# Mutating a minibinder against a DUF177 domain-containing protein

Target, a DUF177 domain-containing protein: MKVHLHQIPQGGTLLIEGEEDASFLGLEEADARALSPVRYALDVGLSDGGLFATGWVEVEVELRCVACLETYPTKVRIDPFALQKELDGRELVDLTEEIREDIHLALPSYPRCDAEGERACPASFPRASATESSGAVAWDALDKLKNKD

Starting binder: QPFPYPPPAGATAAGLRMLERFAAIMRMPAALRRRVMEGYLRLLEEIREKFSPEEKEWLRRNIIEMYAEKERADQ

Structure prediction before any mutation:
């Protein structure tokens, strides 16, 4: 995903949207593979001498269940996606690495084919707890930031 | 890295990337910052199993402090 700075309207944003071949993700490192191109829609603007982008990105991927070892499809969607990038004087700005990084962040550490409840896992051993009392308390102060106006 | 608190010995690449994203959010225009913050806080909750309790506390402290610093600067 590349942006030409001259196309960004002064005081506004440029919408970029489309699909990119997913090979840049390097999903083999995560024992995963892409089932779709990376799809995106981003509003790109300039602020404080840098570039910002906000919108969404998504890709369908095949993961390997840690319990049954079978592969299963799932969607990785980051909405909202956001980045801010310092400009280095080049006209062409490439967002590819930031998108790659966030998609890898969103991959589950312990993929389970029954994570979304659509199917039963053939190997029925207990999952790690998705919510813990202590975990919920640890994030509480952060939740208050979500609604500040 | 200009984070308010240094990383613990066991900090992961995922934790550093997450803080980089929150730092980037603080540099965005104020009109966008709150909504994007909410989205990345939800992502952080979804991937919390990537982090030890020590790393979670480190993340929490930095995010709160970076946000508080930006709020003061915007006054």
């Amino acid at each position: 995903m590349k942006v030409h700075l001259h196309q960004i309207p002064q005081g506004g944003t440029l919408l970029i949207e489309g699909e990119e071949d997913a090979s840049f993700l390097g999903l083999e490192e995560a024992d995963a593979r892409a089932l779709s191109p990376v799809r995106y829609a981003l509003d790109v603007g300039l602020s404080d001498g840098g570039l910002f982008a906000t919108g969404w990105v998504e890709v369908e991927v095949e993961l390997r269940c840690v319990a049954c070892l079978e592969t299963y499809p799932t969607k990785v969607r980051i909405d909202p996606f956001a980045l801010q990038k310092e400009l280095d004087g080049r006209e062409l700005v490439d967002l590819t690495e930031e998108i790659r990084e966030d998609i890898h962040l969103a991959l589950p550490s312990y993929p389970r084919c029954d994570a979304e409840g659509e199917r039963a896992c053939p190997a029925s051993f207990p999952r790690a707890s998705a919510t813990e009392s202590s975990g919920a308390v640890a994030w509480d102060a952060l939740d208050k930031l979500k609604n500040k106006d | 890295q200009p984070f308010p608190y240094p990383p613990p010995a066991g900090a992961t690449a995922a934790g550093l990337r997450m803080l980089e994203r929150f730092a980037a959010i603080m540099r965005m225009p104020a009109a966008l910052r709150r909504r994007v913050m909410e989205g990345y806080l939800r992502l952080l909750e979804e991937i919390r199993e990537k982090f030890s309790p020590e790393e979670k506390e480190w993340l929490r402290r930095n995010i709160i402090e970076m946000y508080a610093e930006k709020e003061r600067a915007d006054q």

All structures and binding effects described here are predicted by computer, and none has been measured.

## E38K and L41P

Is the pair E38K and L41P harmful or helpful to the binder?

Result: Harmful, apparently, with far weaker predicted binding. In the binder's second helix, E38 lies against target K146, and L41 against target L142 and K146. The mutant cannot be placed reliably on the target. Proline may break the helix and lysine may repel target K146, but the two effects cannot be separated.

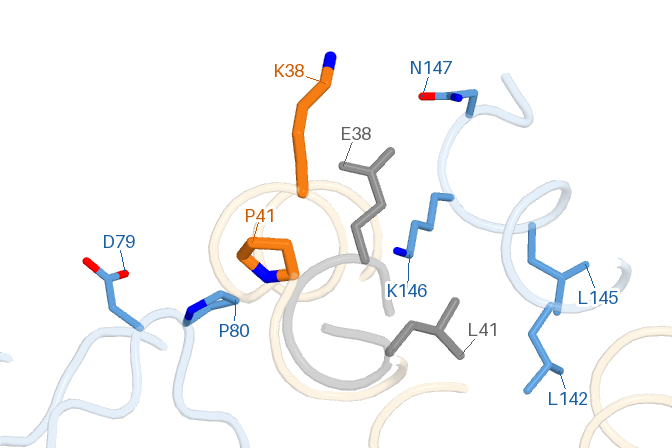
L41P and E38K laid onto the earlier pose, with old side chains gray, new ones orange and target residues, including L142 and K146, blue. The close-ups each come from a single predicted structure, whose polar contacts are dashed; a bond that most other predictions lack is treated as absent in the text.

## R35S

Would R35S help or hurt the interaction with the target?

Result: Help, by a large predicted margin, and this mutant becomes the best design so far. Binder position 35, in the second helix, only grazes target P80 as either arginine or serine, so the contacts do not explain the gain.

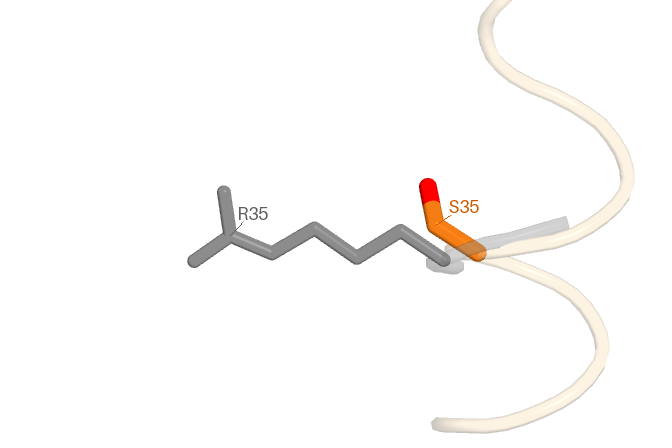
R35S, with no target residue near enough to be drawn.

## R27S and L44N

Claim: the mutant with R27S and L44N binds about as well as the best design so far. True or false?

Result: False; it is predicted to bind far worse. R27, in the binder's first helix, hydrogen-bonds to target Q84, while L44, in the second, rests against target W139. The mutant has no dependable bound structure. Serine may lack the reach and asparagine may be too polar for an aromatic neighbor; either could be responsible.

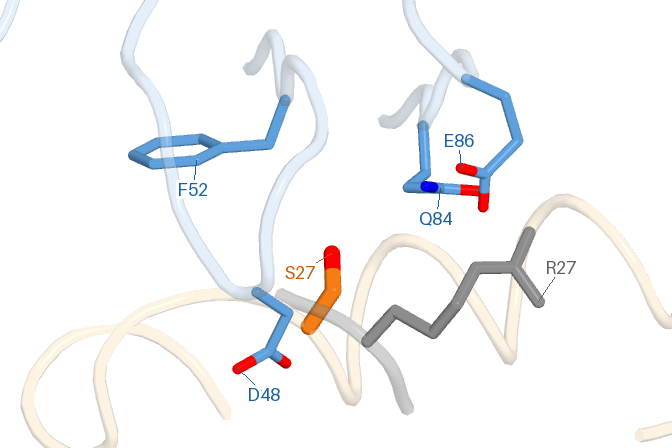
R27S beside target D48, F52, Q84 and E86.

## A24V

Does binding rise after A24V?

Result: No, predicted binding falls steeply. A24, in the binder's first helix, only brushes target Q84, yet valine leaves the binding mode uncertain. There may be little room for a larger side chain, and valine also favors helices less than alanine does.

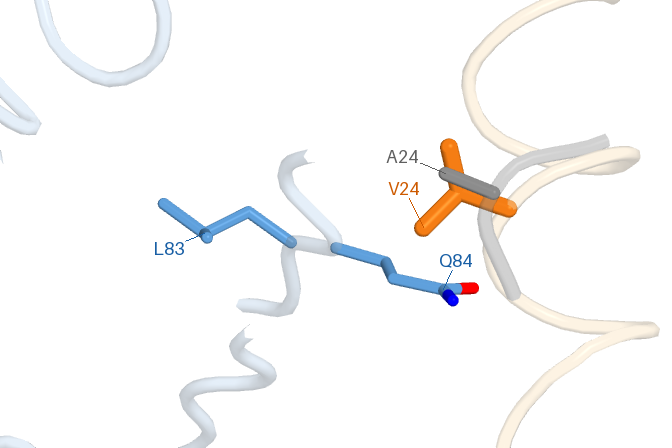
A24V beside target L83 and Q84.

## L32A

Is L32A harmful or helpful?

Result: Very harmful, according to the prediction. L32, in the binder's second helix, sits against target F52, and no convincing complex emerges with alanine. A methyl group probably cannot cover this aromatic ring as leucine does.

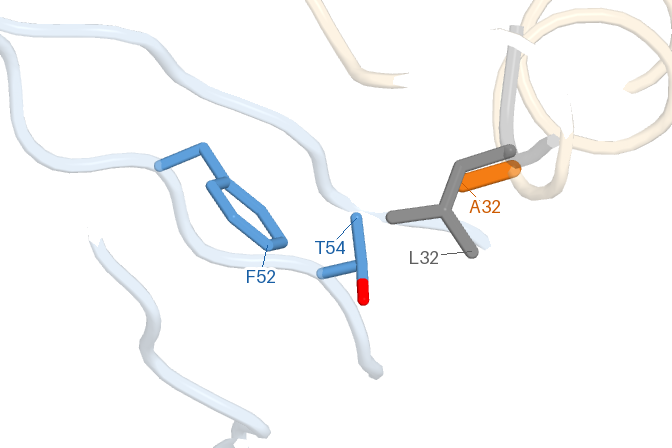
L32A near target F52 and T54.

## M37D

Would M37D help or hurt the interaction?

Result: Hurt; modelled binding is weaker. Neither side chain at this second-helix position keeps contact with the target, but the binder shifts. Its R17 trades packing against target E101 for a salt bridge to D102 and a hydrogen bond to the A82 backbone. Binder M18 leaves target L105, and binder R21 loses its salt bridge to target E101. Aspartate may act indirectly, by disturbing how the binder's helices fit together.

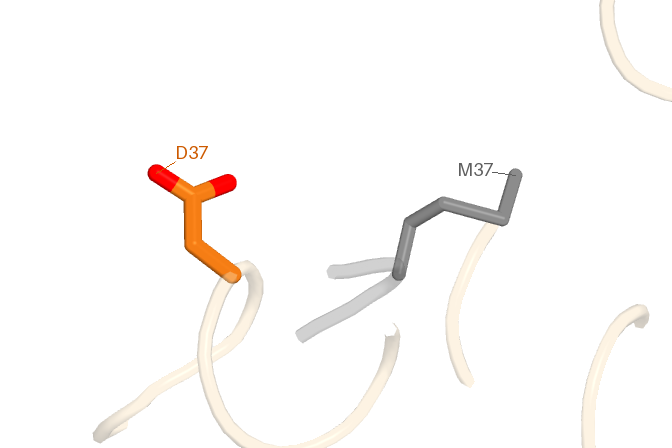
M37D, with the old binder laid onto the new pose and no target residue close enough to draw.

## R34Q and R48Y

Claim: R34Q with R48Y leaves binding about equal to that of the best design so far. True or false?

Result: False; computed binding is much weaker. Both sites are in the binder's second helix, where R34 skims target N147 and R48 lies against target W139. The mutant's position on the target is unresolved. Losing positive charge might matter against an acidic surface, but neither mutation is tested alone.

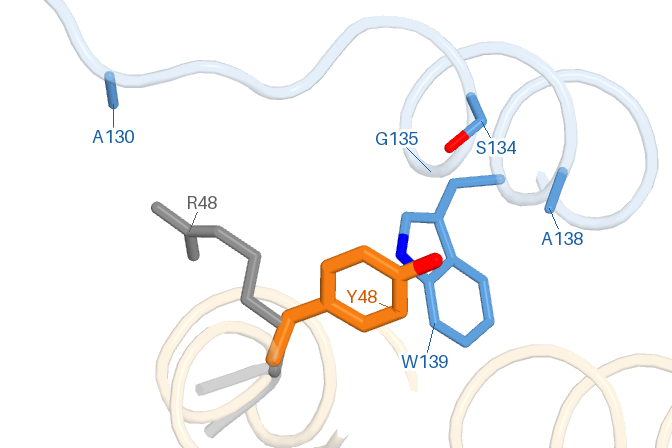
R48Y near target S134, G135, A138 and W139.

## M18F and I64M

Does binding rise after M18F and I64M?

Result: No, it is predicted to drop sharply. M18, in the binder's first helix, contacts target L105, and I64, in the third, contacts target L142 and L145. Both replacements are hydrophobic, yet no reliable complex results. Shape may be the problem, whether the rigid ring at 18 or the lost branch at 64.

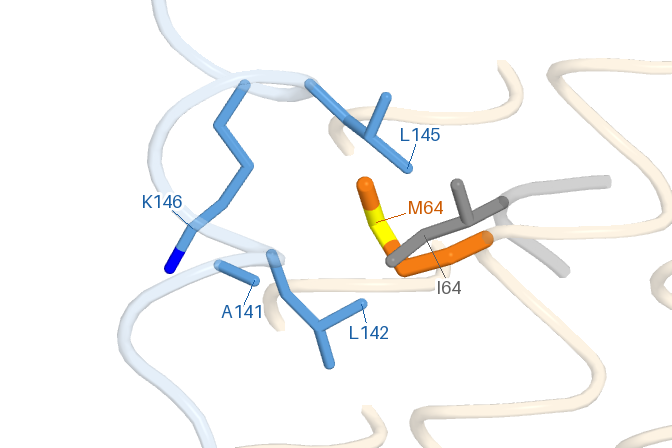
I64M beside target A141, L142, L145 and K146.

## L32E and I64M

Is L32E together with I64M harmful or helpful?

Result: Harmful, apparently, with a large predicted loss. Binder L32 normally meets target F52 and binder I64 meets target L142 and L145, but this mutant finds no clear placement. A charge beside target F52 is a plausible cause, in line with L32A, although I64M may contribute.

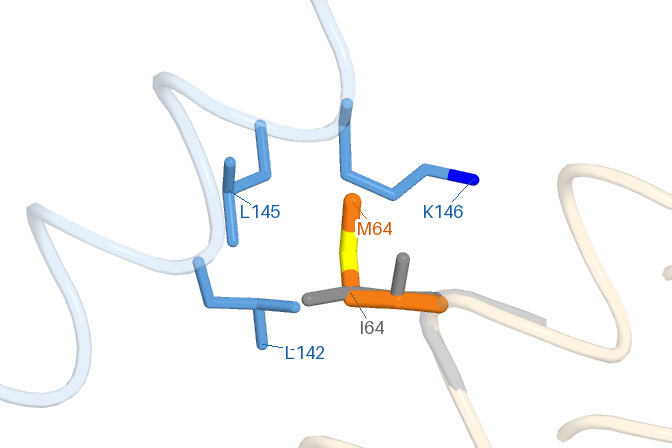
I64M laid onto the earlier pose, near target L142, L145 and K146.

## E49M

Would E49M help or hurt the interaction?

Result: Hurt, and badly, in the prediction. Both side chains at this second-helix position touch target Y110, but the binder moves. Its I25 gains contact with target A82 and L83, and its R27 switches a hydrogen bond from target Q84 to the D48 backbone. Binder R17 and M18 lose their packing against target E101 and L105. The cost may lie in this rearrangement, since the local contact survives.

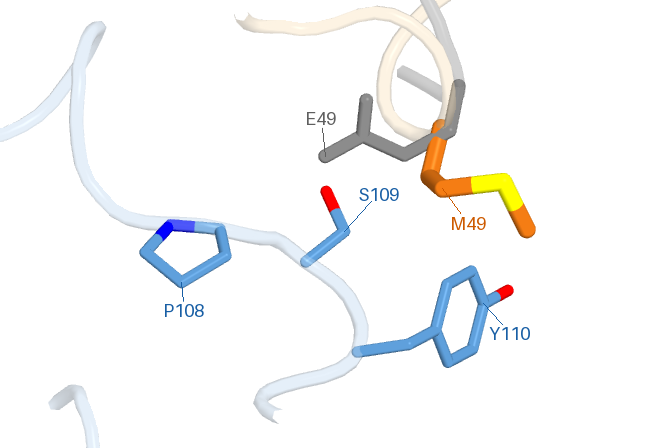
E49M beside target P108, S109 and Y110.

## I25N

Claim: the I25N mutant and the best design so far bind about equally. True or false?

Result: False; the mutant is predicted to bind far better, and I25N is carried forward with R35S. Isoleucine at this first-helix position makes no lasting target contact. Asparagine hydrogen-bonds to the backbone of target A82 and Q84 and nestles against A82 and L83. Its amide can both donate and accept hydrogen bonds, which probably suits the exposed backbone of this strand.

The binder also resettles. Its R21 gains a hydrogen bond to the target A82 backbone, and its R27 backbone gains one to target S47. In exchange, binder R27 loses its hydrogen bond to target Q84, and binder M18 and Y40 part from target L105 and F81.

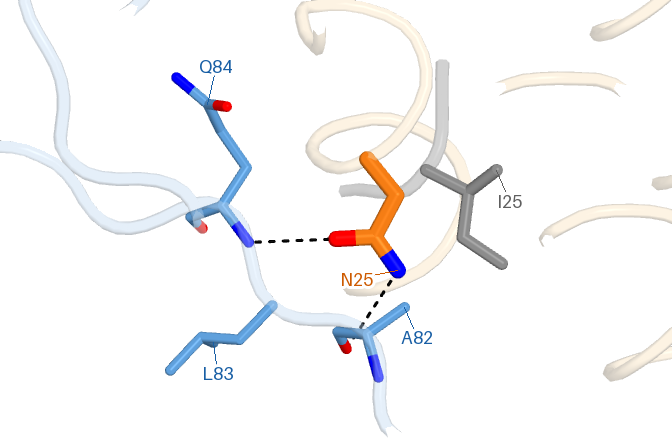
I25N beside target A82, L83 and Q84.

## A24F

Does binding rise after A24F?

Result: No, expected binding falls a long way. Binder A24 now sits against target Q84, and phenylalanine leaves no trustworthy bound arrangement. Together with A24V, this suggests that the first helix needs a small residue here to approach the target strand.

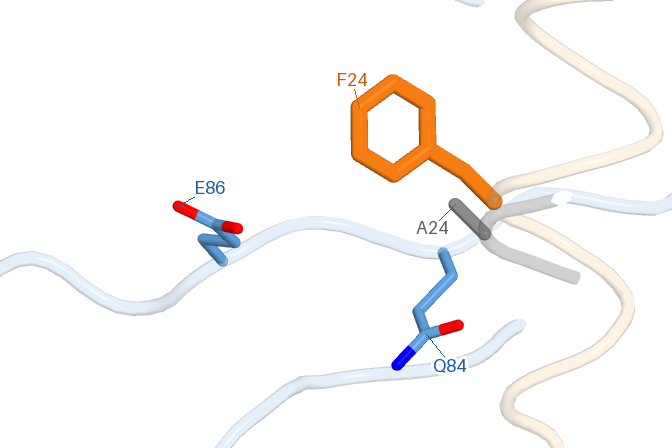
A24F near target Q84 and E86.

## K56Y and Y67F

Is the pair K56Y and Y67F harmful or helpful?

Result: Helpful, apparently; predicted binding improves, and both mutations join the best design so far. Neither third-helix position holds a steady target contact just before or after the change, and binder E49 loses its contact with target Y110. The contacts do not account for the gain, and neither mutation can be credited alone.

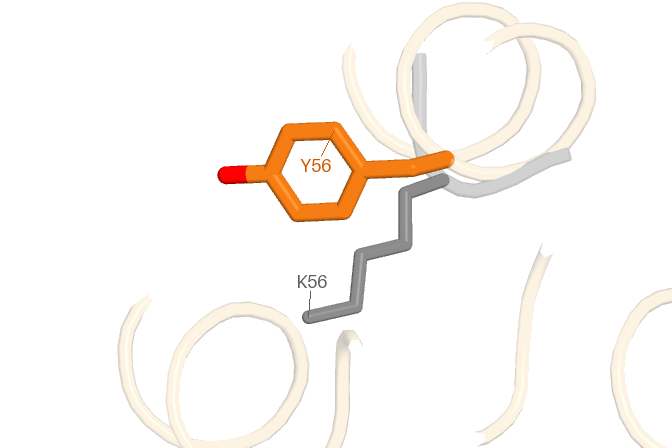
K56Y, with no target residue within drawing distance.

## N25D and P29R

Would N25D with P29R help or hurt the interaction?

Result: Hurt, with a large computed loss. Binder N25 bonds to the backbone of target A82 and Q84, while P29, in the loop after the first helix, rests on target S47 and F52. The mutant cannot be positioned with confidence. Aspartate lacks the amide's hydrogen-bond donor, and arginine may loosen or crowd the loop, so either could be at fault.

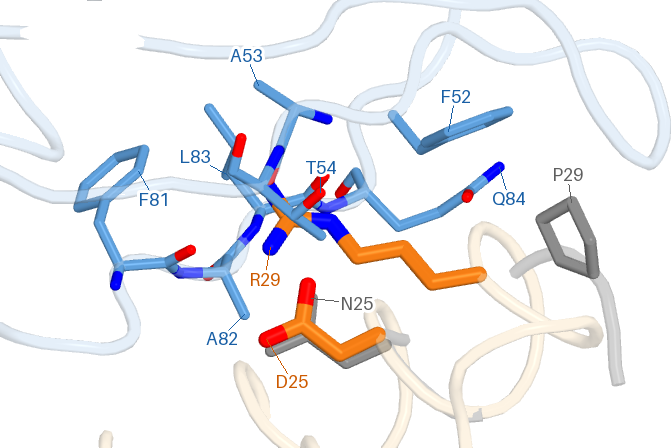
P29R and N25D laid onto the earlier pose, near target F52, A82, L83 and Q84.

## K50L

Claim: the K50L mutant binds about as well as the best design so far. True or false?

Result: False; it is expected to bind far worse. K50, in the binder's second helix, lies along target L105 and hydrogen-bonds to target S109 and the L107 backbone. With leucine, the complex is poorly defined. Leucine offers hydrocarbon but no side-chain hydrogen bonds, which suggests that lysine's amino group matters.

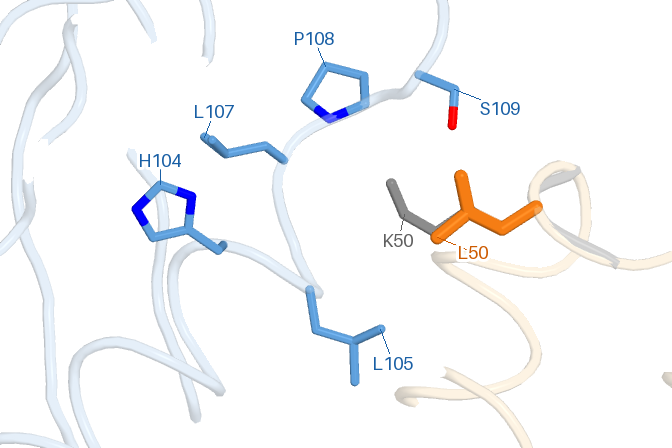
K50L laid onto the earlier pose, near target L105, L107 and S109.

## L43R

Does binding rise after L43R?

Result: No, predicted binding stays about flat, and the mutation is not kept. L43, in the binder's second helix, makes only glancing contact with target L105, whereas arginine forms a salt bridge with target D102. The cost of drawing charged groups out of water may cancel that attraction.

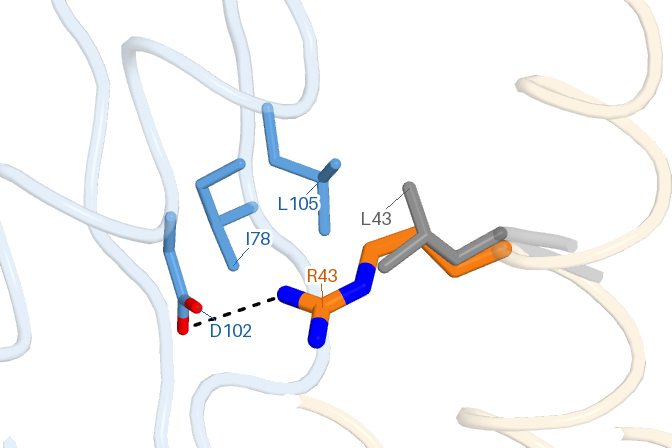
L43R near target I78, D102 and L105.

## M28N and K50S

Is M28N together with K50S harmful or helpful?

Result: Strongly harmful, by the prediction. Binder loop residue M28 fits against target F52, T54, A82 and L83, and asparagine replaces this with a hydrogen bond to target Q84. Binder S50 still bonds to target S109 but no longer reaches L105 or L107.

Elsewhere, binder R21, N25 and L43 gain contacts, while binder R27 and E49 lose hydrogen bonds to target S47 and S109. The new contacts seem not to repay the losses, though each mutation's share is unknown.

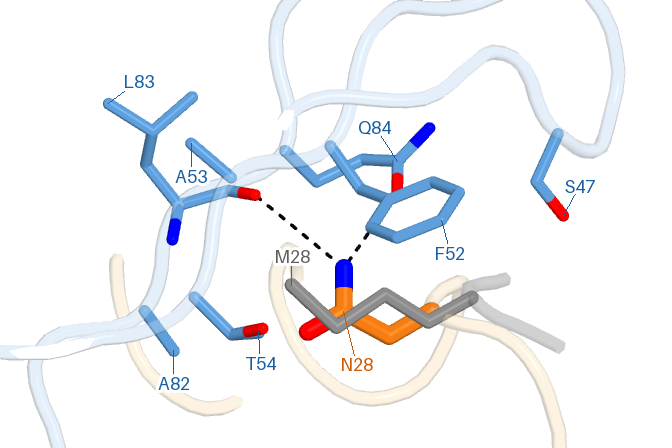
M28N among target F52, T54, A82, L83 and Q84.

## N25Q and K50A

Would N25Q with K50A help or hurt the interaction?

Result: Hurt; modelled binding is far weaker, and no clear binding mode emerges. Glutamine keeps the amide of binder N25 but may be too long to bond with the backbone of target A82 and Q84. Alanine cannot make the bonds from binder K50 to target L107 and S109. Given K50L, that loss alone might suffice.

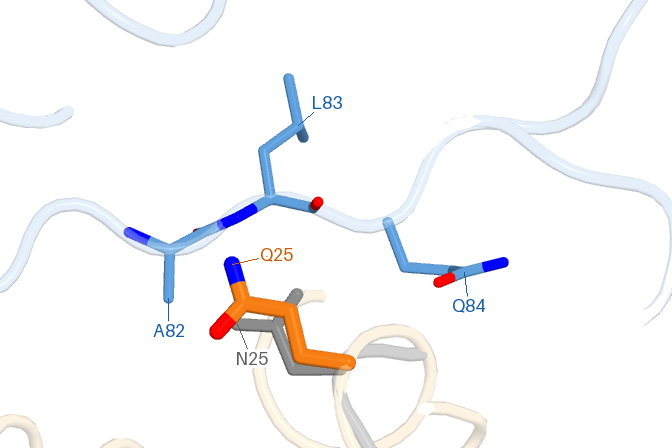
N25Q laid onto the earlier pose, beside target A82, L83 and Q84.

## M28Q

Claim: the M28Q mutant and the best design so far bind about equally. True or false?

Result: False; the mutant is predicted to bind worse. Glutamine in the binder's loop keeps contact with target F52 and, like binder N25, gains a hydrogen bond to the target L83 backbone. However, methionine's packing against target T54, A82 and L83 is gone. This patch appears to reward hydrophobic coverage more than added polar bonds.

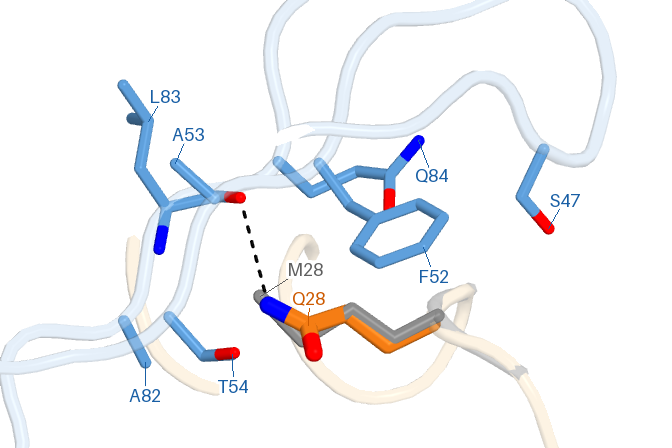
M28Q among target F52, T54, A82 and L83.

## R35S, I25N, K56Y and Y67F together

The best design overall carries these four mutations and is predicted to bind far better than the starting binder, with a confidently modelled interface.

Final binder: QPFPYPPPAGATAAGLRMLERFAANMRMPAALRRSVMEGYLRLLEEIREKFSPEEYEWLRRNIIEMFAEKERADQ

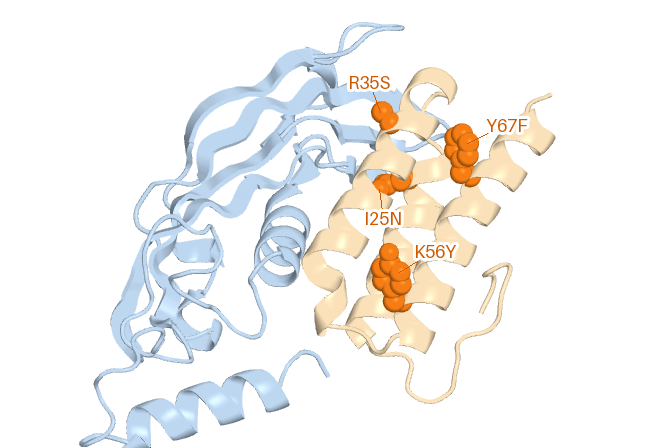
The whole final complex, with the target pale blue, the binder pale orange and side chains that differ from the start as orange spheres.

## What this target wants from a binder

The predictions favor a close fit to the target strand from A82 to Q84, with asparagine at binder position 25 bonding to its backbone and a small alanine at position 24. Nearby, target F52 is best covered by nonpolar side chains, supplied by binder M28, P29 and L32.

Long, positively charged side chains flank this center. Binder R17 pairs with target E101, binder R21 with target E101 and D102, and binder R27 with target D48 and E86. At the target loop from L107 to S109, the predictions favor keeping binder K50 and E49, which both hydrogen-bond there. They also favor binder S35 and the Y56 and F67 pair, for reasons the contacts do not reveal.

The changes to avoid in the binder, on these predictions, are bulk at 24, polar replacements at 28, a small or charged residue at 32, aspartate at 37, methionine at 49 and loss of lysine at 50. An added salt bridge or hydrogen bond does not guarantee better predicted binding, especially when it displaces hydrophobic packing.